# Side-chain swaps in a nanobody against a Pseudomonas DUF3077 protein

The target was a DUF3077 domain-containing protein from Pseudomonas, and the binder was a nanobody (VHH).

Target sequence: MATTSQANALSDARVEISRIADSLSEQILDQQIAYAAGYIRCAQDHMLITVDHWKALTDEIEAENHSWRSRHAGQPK

Starting nanobody: DVQLVESGGGLVQPGGSLRLSCAASGFTFSDSIMGWFRQAPGKEREFIGAISSSGGITFYAISEKGRFTISRDNSKNTLYLQMNSLRPEDTAVYYCAKLRSSGGNIEESVDYWGQGTLVTVSS

Co-folded model of the target and the binder:
């Protein structure tokens, strides 16, 4: 039961993170990152994730942000 | 060369407050997850908390929740630790840390350590 709740929190957090890549603009990118961060904060406040989970999820967000900005560098106005 | 220089430590009375600063150079500060650790005399270094590159994602050790606040100013390449309601047990050398992007144990993720700043909480 507790392990199932942690697995669900990690899975749900990763779904939100996966949506970052599909952002249509920098504004949407920032909004989706904030939404994923809010989910992570809620999960940690309810003791559903550890610091190591937090680090892994945060690394994933940082990687998605970096990748998105690299793909969109120098976009026409 | 990566440098992390903590400041703001000193002597403070129980119940007091301090704000520590960590000036960063030699890397892209705004791309890095940063953390705070401390080491009390005769004890192992302990994790206090960490903050994402943008500052929007934070984690605190349970024992420190509500008393300590981590923040950053990416325009000044500076990490902060606001400590309130200080107690003698908070006496330690406080270290800022740059965390690498790879996963794993939080302490094993430390890429570079700062020099440390001493905080003494005493009457």
């Amino acid at each position: 039961m507790a392990t199932t709740s942690q697995a669900n929190a990690l899975s749900d957090a990763r779904v939100e993170i996966s949506r970052i890549a599909d952002s249509l603009s920098e504004q949407i990118l920032d909004q989706q990152i904030a939404y994923a961060a809010g989910y992570i904060r809620c999960a940690q406040d309810h003791m559903l994730i550890t610091v190591d989970h937090w680090k892994a999820l945060t690394d994933e967000i940082e990687a998605e942000n970096h990748s998105w900005r690299s793909r969109h560098a120098g976009q026409p106005k | 060369d990566v440098q992390l220089v903590e400041s703001g430590g000193g002597l403070v009375q129980p119940g007091g407050s301090l704000r520590l600063s960590c000036a960063a150079s030699g890397f892209t500060f705004s791309d890095s997850i940063m953390g705070w650790f401390r080491q009390a005399p005769g004890k192992e270094r302990e994790f206090i908390g960490a903050i994402s590159s943008s500052g929007g994602i934070t984690f605190y050790a349970i024992s420190e929740k509500g008393r300590f606040t981590i923040s950053r100013d990416n325009s000044k390449n500076t990490l902060y630790l606001q400590m309130n309601s200080l107690r003698p047990e908070d006496t330690a050398v406080y270290y800022c840390a740059k965390l690498r992007s790879s996963g794993g144990n939080i302490e094993e993720s430390v890429d570079y350590w700062g020099q440390g700043t001493l905080v003494t909480v005493s009457s």

The site was mostly helical, with nonpolar target residues such as A37, V51, W54 and I61 among the polar Q44, D52, K55 and E62. Numbering is sequential along each chain and follows no antibody scheme.

All structures and binding changes were computed, not measured. Each candidate was made from the best design so far, called the reference, and compared with it. Every swap was in the binder.

## 1. N to T at position 105

N105, in CDR3, only grazed target D52. Under the swap to T, the interface was predicted to become stronger, and this candidate became the reference.

T105 made the same marginal contact, so contacts did not explain the gain. Threonine's branched side chain may have steadied the loop.

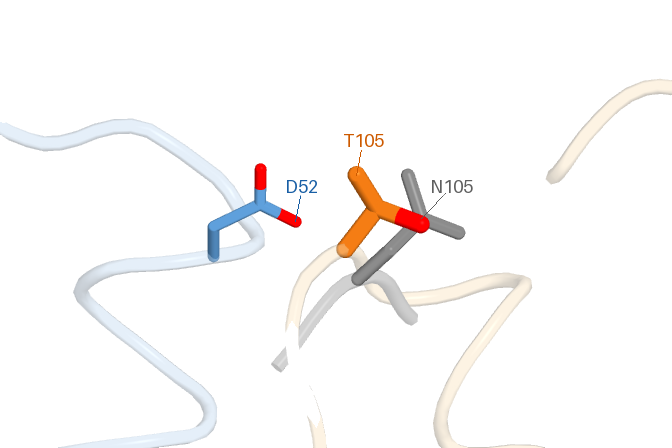
N to T at position 105 near target D52, with the old side chain gray, the new one orange and the target blue. In every panel, a dashed line is a polar contact in that particular model; the discussion ignores those that don't recur across predictions.

## 2. A to F at position 50

The small A50 of CDR2 rested against target W54. With F, the binder was expected to grip the target far worse, and A50 stayed.

The complex could not be modelled with confidence. A phenyl ring probably did not fit where a methyl group had met the tryptophan.

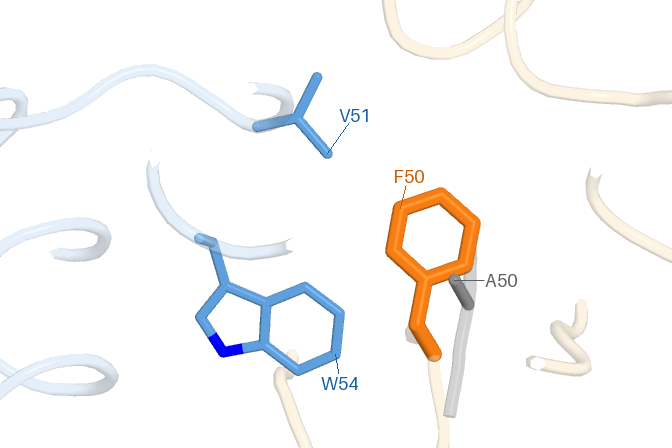
A to F at position 50, with target V51 and W54.

## 3. I to V at position 33

Binder I33, in CDR1, lay against target W54, K55, T58 and E62. In our computational screen, V was predicted to weaken binding and was dropped.

V33 still reached target W54 and E62 but lost K55 and T58. One carbon shorter, valine likely left this space underfilled.

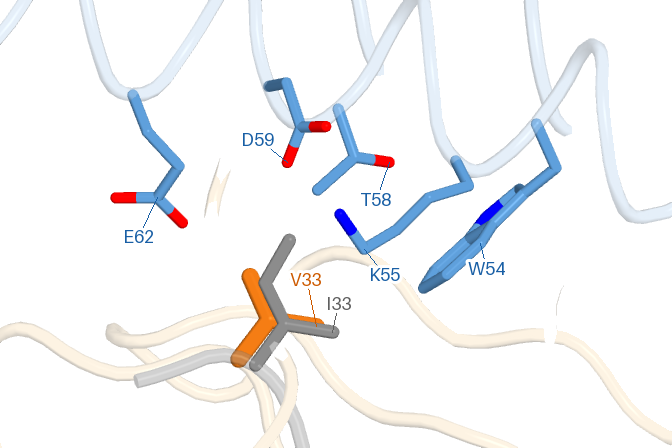
I to V at position 33, with target W54, K55, T58, D59 and E62.

## 4. R to D at position 100

R100, in CDR3, made a backbone hydrogen bond to target K55. Under the swap to D, the modelled interface became weaker, so R100 stayed.

The bond survived, leaving the loss unexplained by contacts. A negative charge may have been unfavorable near a site carrying the acidic D52, D59 and E62.

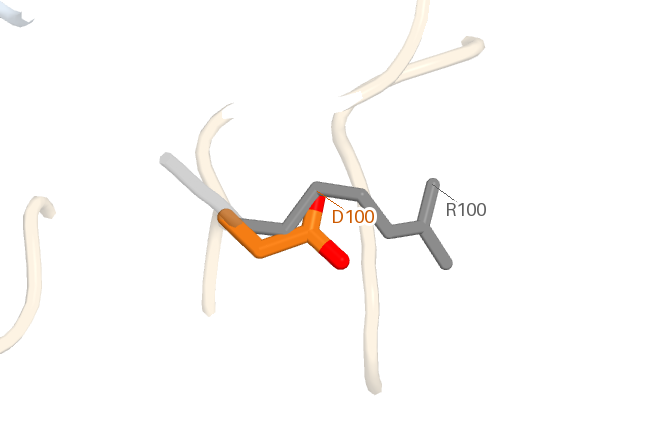
R to D at position 100, with no target residue near enough to draw.

## 5. I to L at position 57

I57, in CDR2, touched target A37, W54 and I61. With L, the binder was predicted to grip better, and the swap was carried forward.

L57 kept those partners and also reached target I40. Leucine has the same volume but branches farther from the backbone, which probably suited the shape of this nonpolar patch.

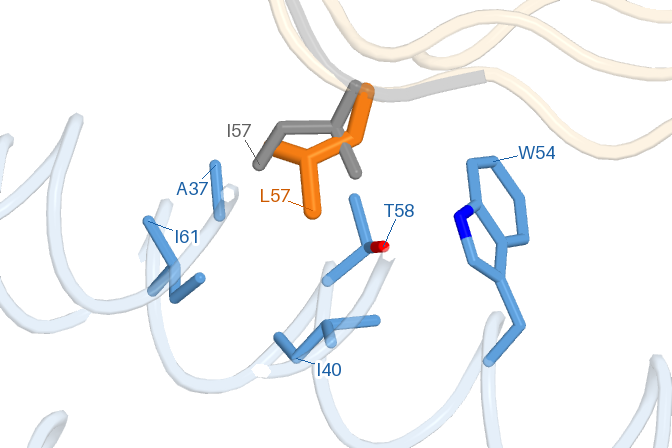
I to L at position 57, with target A37, I40, W54, T58 and I61.

## 6. E to D at position 108

E108, in CDR3, had no lasting contact with the target. The screen predicted essentially unchanged binding for D, and the reference stood.

D108 found no steady partner either. Shortening a side chain outside the interface while keeping its charge presumably disturbed little.

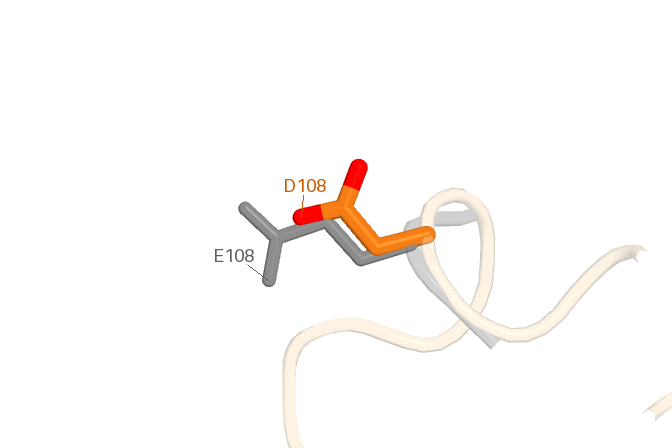
E to D at position 108, with no target residue within drawing range.

## 7. T to L at position 58

Binder T58, in CDR2, formed backbone hydrogen bonds to target Q44 and W54. Under the swap to L, the computed interface was neither stronger nor weaker, and threonine was retained.

L58 made the same bonds. Because they ran through the backbone, they apparently did not need threonine's side chain.

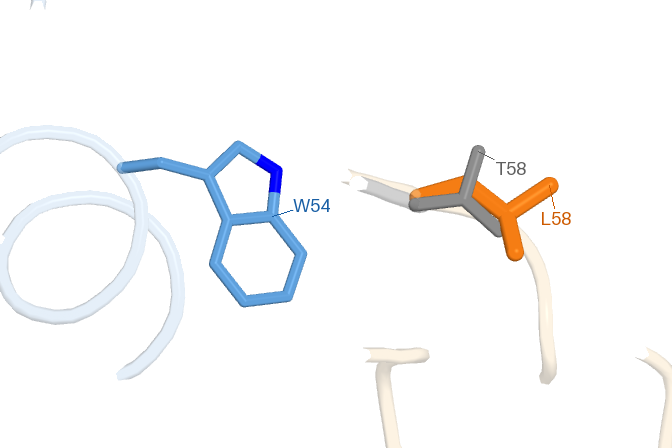
T to L at position 58, with target W54.

## 8. I to V at position 51 and T to S at position 105

I51 in CDR2 brushed target W54, and T105 in CDR3 brushed target D52. With V51 and S105 together, the binder was expected to grip worse, and neither was kept.

These light contacts persisted and offered no explanation. Each swap removed a carbon that may have supported its loop, but this candidate could not separate their effects.

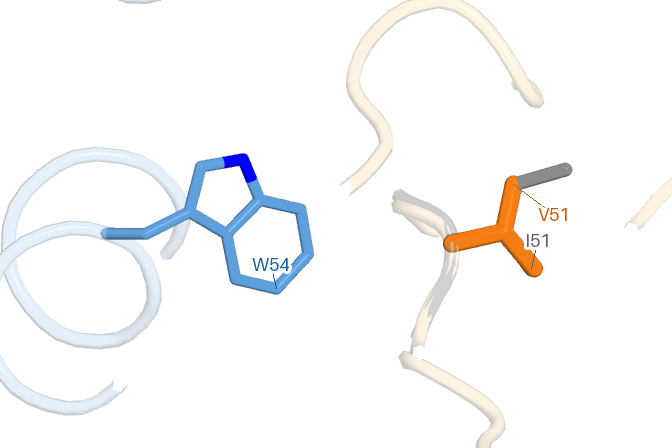
I to V at position 51, with target W54.

## 9. T to S at position 105

Here T105, at the fringe of target D52, was changed alone. In the screen, S was predicted to weaken binding, so T105 stayed.

S105 still skimmed target D52. This swap could therefore account for the previous loss, although the effect of V51 remained unknown. Threonine had outperformed both asparagine and serine, suggesting that its branched shape mattered more than polarity alone.

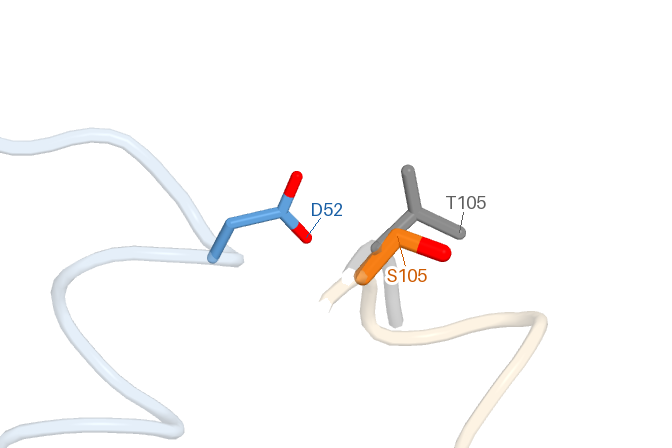
T to S at position 105, with target D52.

## 10. I to Y at position 106

I106, in CDR3, nestled against target V51 and K55 and made a backbone hydrogen bond to D52. Under the swap to Y, the interface was predicted to become much weaker, and the candidate was discarded.

No reliable binding arrangement emerged. Tyrosine's long, rigid side chain was probably too large for the space isoleucine had occupied.

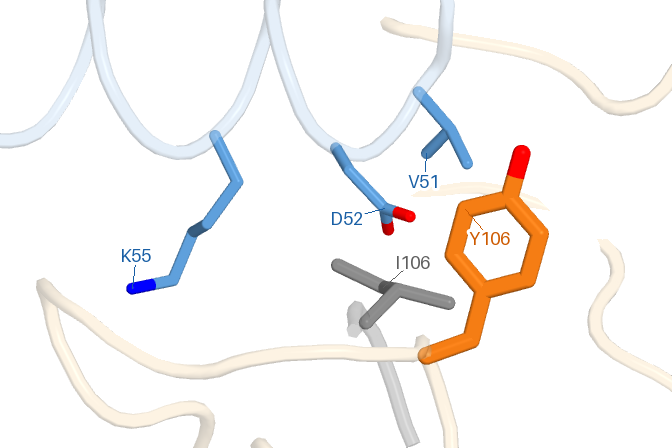
I to Y at position 106, overlaid on the earlier design's pose, with target V51, D52 and K55.

## 11. S to T at position 53 and T to M at position 58

In CDR2, S53 made backbone and side-chain hydrogen bonds to target E62, while binder T58 made backbone bonds to target Q44 and W54. With T53 and M58, the modelled grip was far worse, and the reference stood.

T53 pressed against target E62 and still hydrogen-bonded to it, but lost the backbone bond. M58 kept only the bond to target Q44, and binder L57 lost target I61. CDR2 seemed to have shifted, though neither swap could be blamed individually.

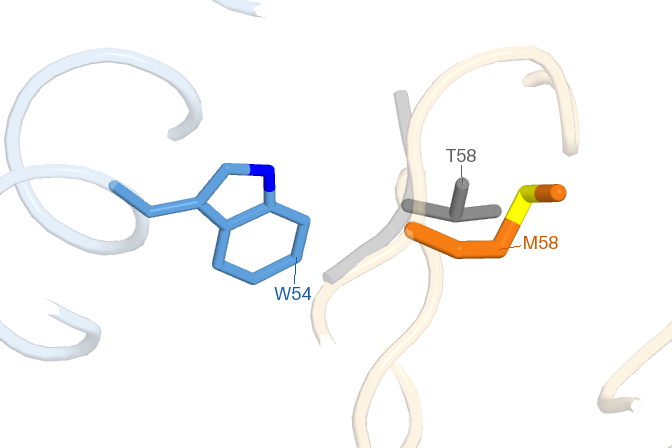
T to M at position 58, with target W54.

## 12. I to W at position 33

Binder I33 sat among target W54, K55, T58 and E62. The screen predicted that W would greatly weaken binding, and isoleucine stayed.

The binder could no longer be placed confidently, probably because the indole ring overcrowded the space. Together with the valine result, this suggested a narrow size preference.

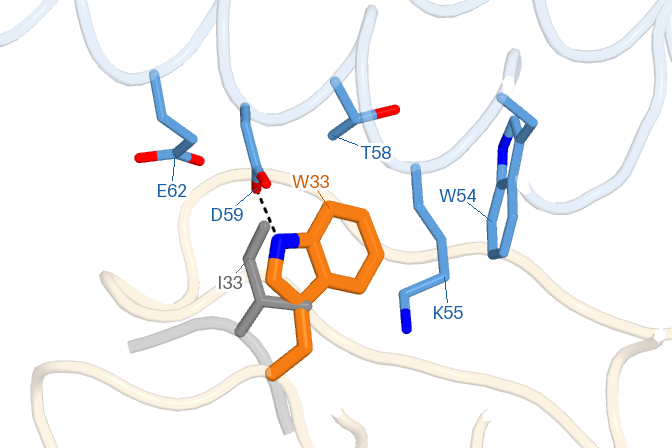
I to W at position 33, with target W54, K55, T58, D59 and E62.

## 13. S to Y at position 53

S53 linked CDR2 to target E62 through hydrogen bonds. Under the swap to Y, the computed interface became far weaker, and the swap was dropped.

Y53 leaned on target T58 and E62 and hydrogen-bonded to D59 instead. Binder G56 gained a backbone bond to target R41, but binder L57 lost target I61, and binder T58 lost its bond to target W54. The ring likely displaced the loop, costing more than the new contacts returned.

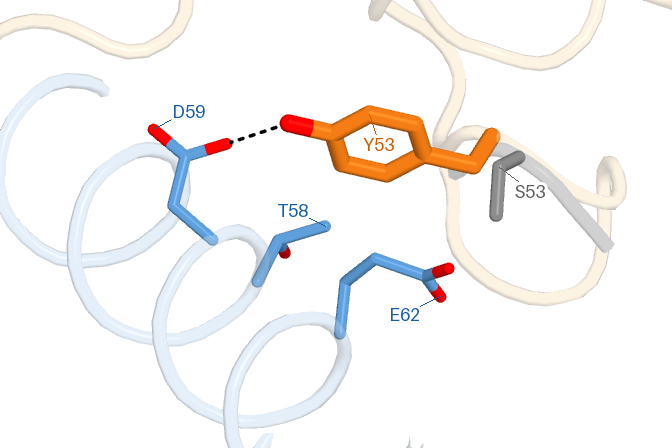
S to Y at position 53, with target T58, D59 and E62.

## 14. S to A at position 53

S53 engaged target E62 through both its hydroxyl and its backbone. With A, the binder was expected to grip worse, so serine stayed.

A53 kept only the backbone bond, while binder S102 gained a backbone bond to target K55. Alanine was unlikely to crowd anything, so the missing hydroxyl was the probable cause.

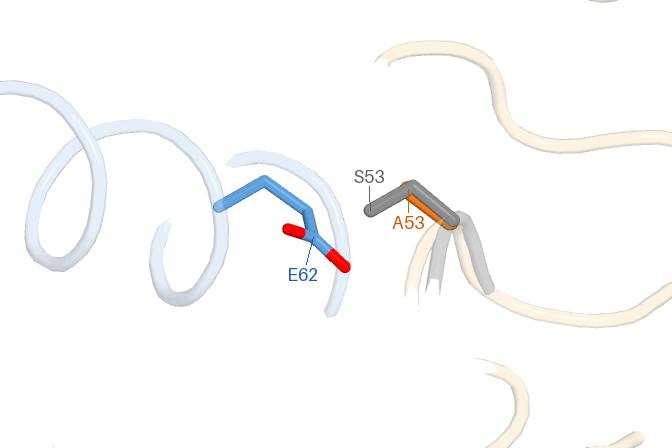
S to A at position 53, with target E62.

## 15. G to V at position 56 and E to Y at position 107

G56 in CDR2 just reached target A37, and E107 in CDR3 had no consistent target partner. In the screen, V56 and Y107 together were predicted to strengthen binding, and this candidate became the reference.

V56 lightly touched target I33 and A37, while Y107 made no steady contact. Added nonpolar surface or the removal of a negative charge might have helped, but neither swap was tested alone.

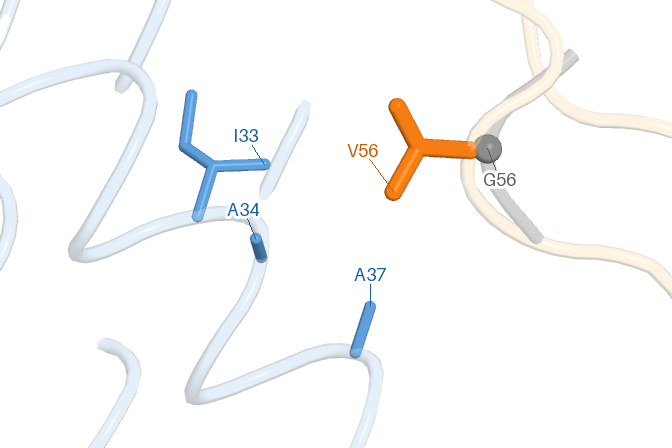
G to V at position 56, with target I33, A34 and A37.

## 16. F to L at position 59

F59, in CDR2, spread across target Q44, T50, V51 and W54. Under the swap to L, the interface was predicted to become far weaker, and F59 stayed.

L59 lost target T50 but kept the others. Binder I33 lost target W54, and binder T58 lost its backbone bonds to target Q44 and W54, although binder T105 settled against target D52. The flat ring probably helped hold neighboring residues in register.

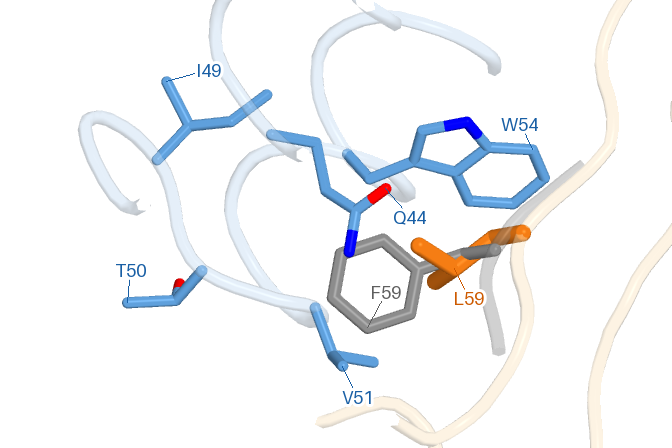
F to L at position 59, with target Q44, I49, T50, V51 and W54.

## The final design

Candidate 15 was the best overall, carrying G to V at position 56, I to L at position 57, N to T at position 105 and E to Y at position 107. It was predicted to bind far better than the start, and its interface was modelled with confidence.

Final sequence: DVQLVESGGGLVQPGGSLRLSCAASGFTFSDSIMGWFRQAPGKEREFIGAISSSGVLTFYAISEKGRFTISRDNSKNTLYLQMNSLRPEDTAVYYCAKLRSSGGTIYESVDYWGQGTLVTVSS

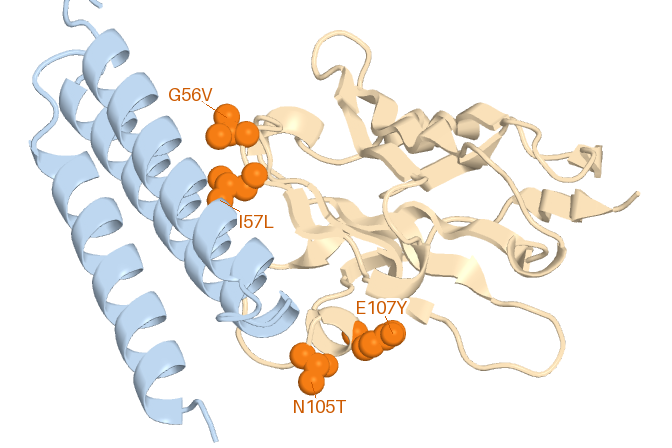
The whole final complex, with the target pale blue, the binder pale orange and side chains that differ from the start as orange spheres.

## What this target wants from a binder

The predictions favored closely fitted nonpolar side chains around target W54. On the binder, that meant isoleucine at 33, a small alanine at 50, leucine at 57 and an aromatic phenylalanine at 59. Binder I106 covered target V51 and K55. Binder F47, I62 and L99 added packing but were never varied.

Among polar residues, the predictions favored serine at binder position 53, offering a compact hydroxyl to target E62. Position 58 contributed backbone bonds and tolerated leucine. Threonine at 105, arginine over aspartate at 100, and V56 paired with Y107 were also preferred, for reasons the contacts left unclear.

The changes to avoid, by these predictions, were large rings at binder positions 33, 50, 53 and 106, smaller side chains at 33, 53, 59 and 105, and swaps that disturbed the backbone bonds between CDR2 and the target.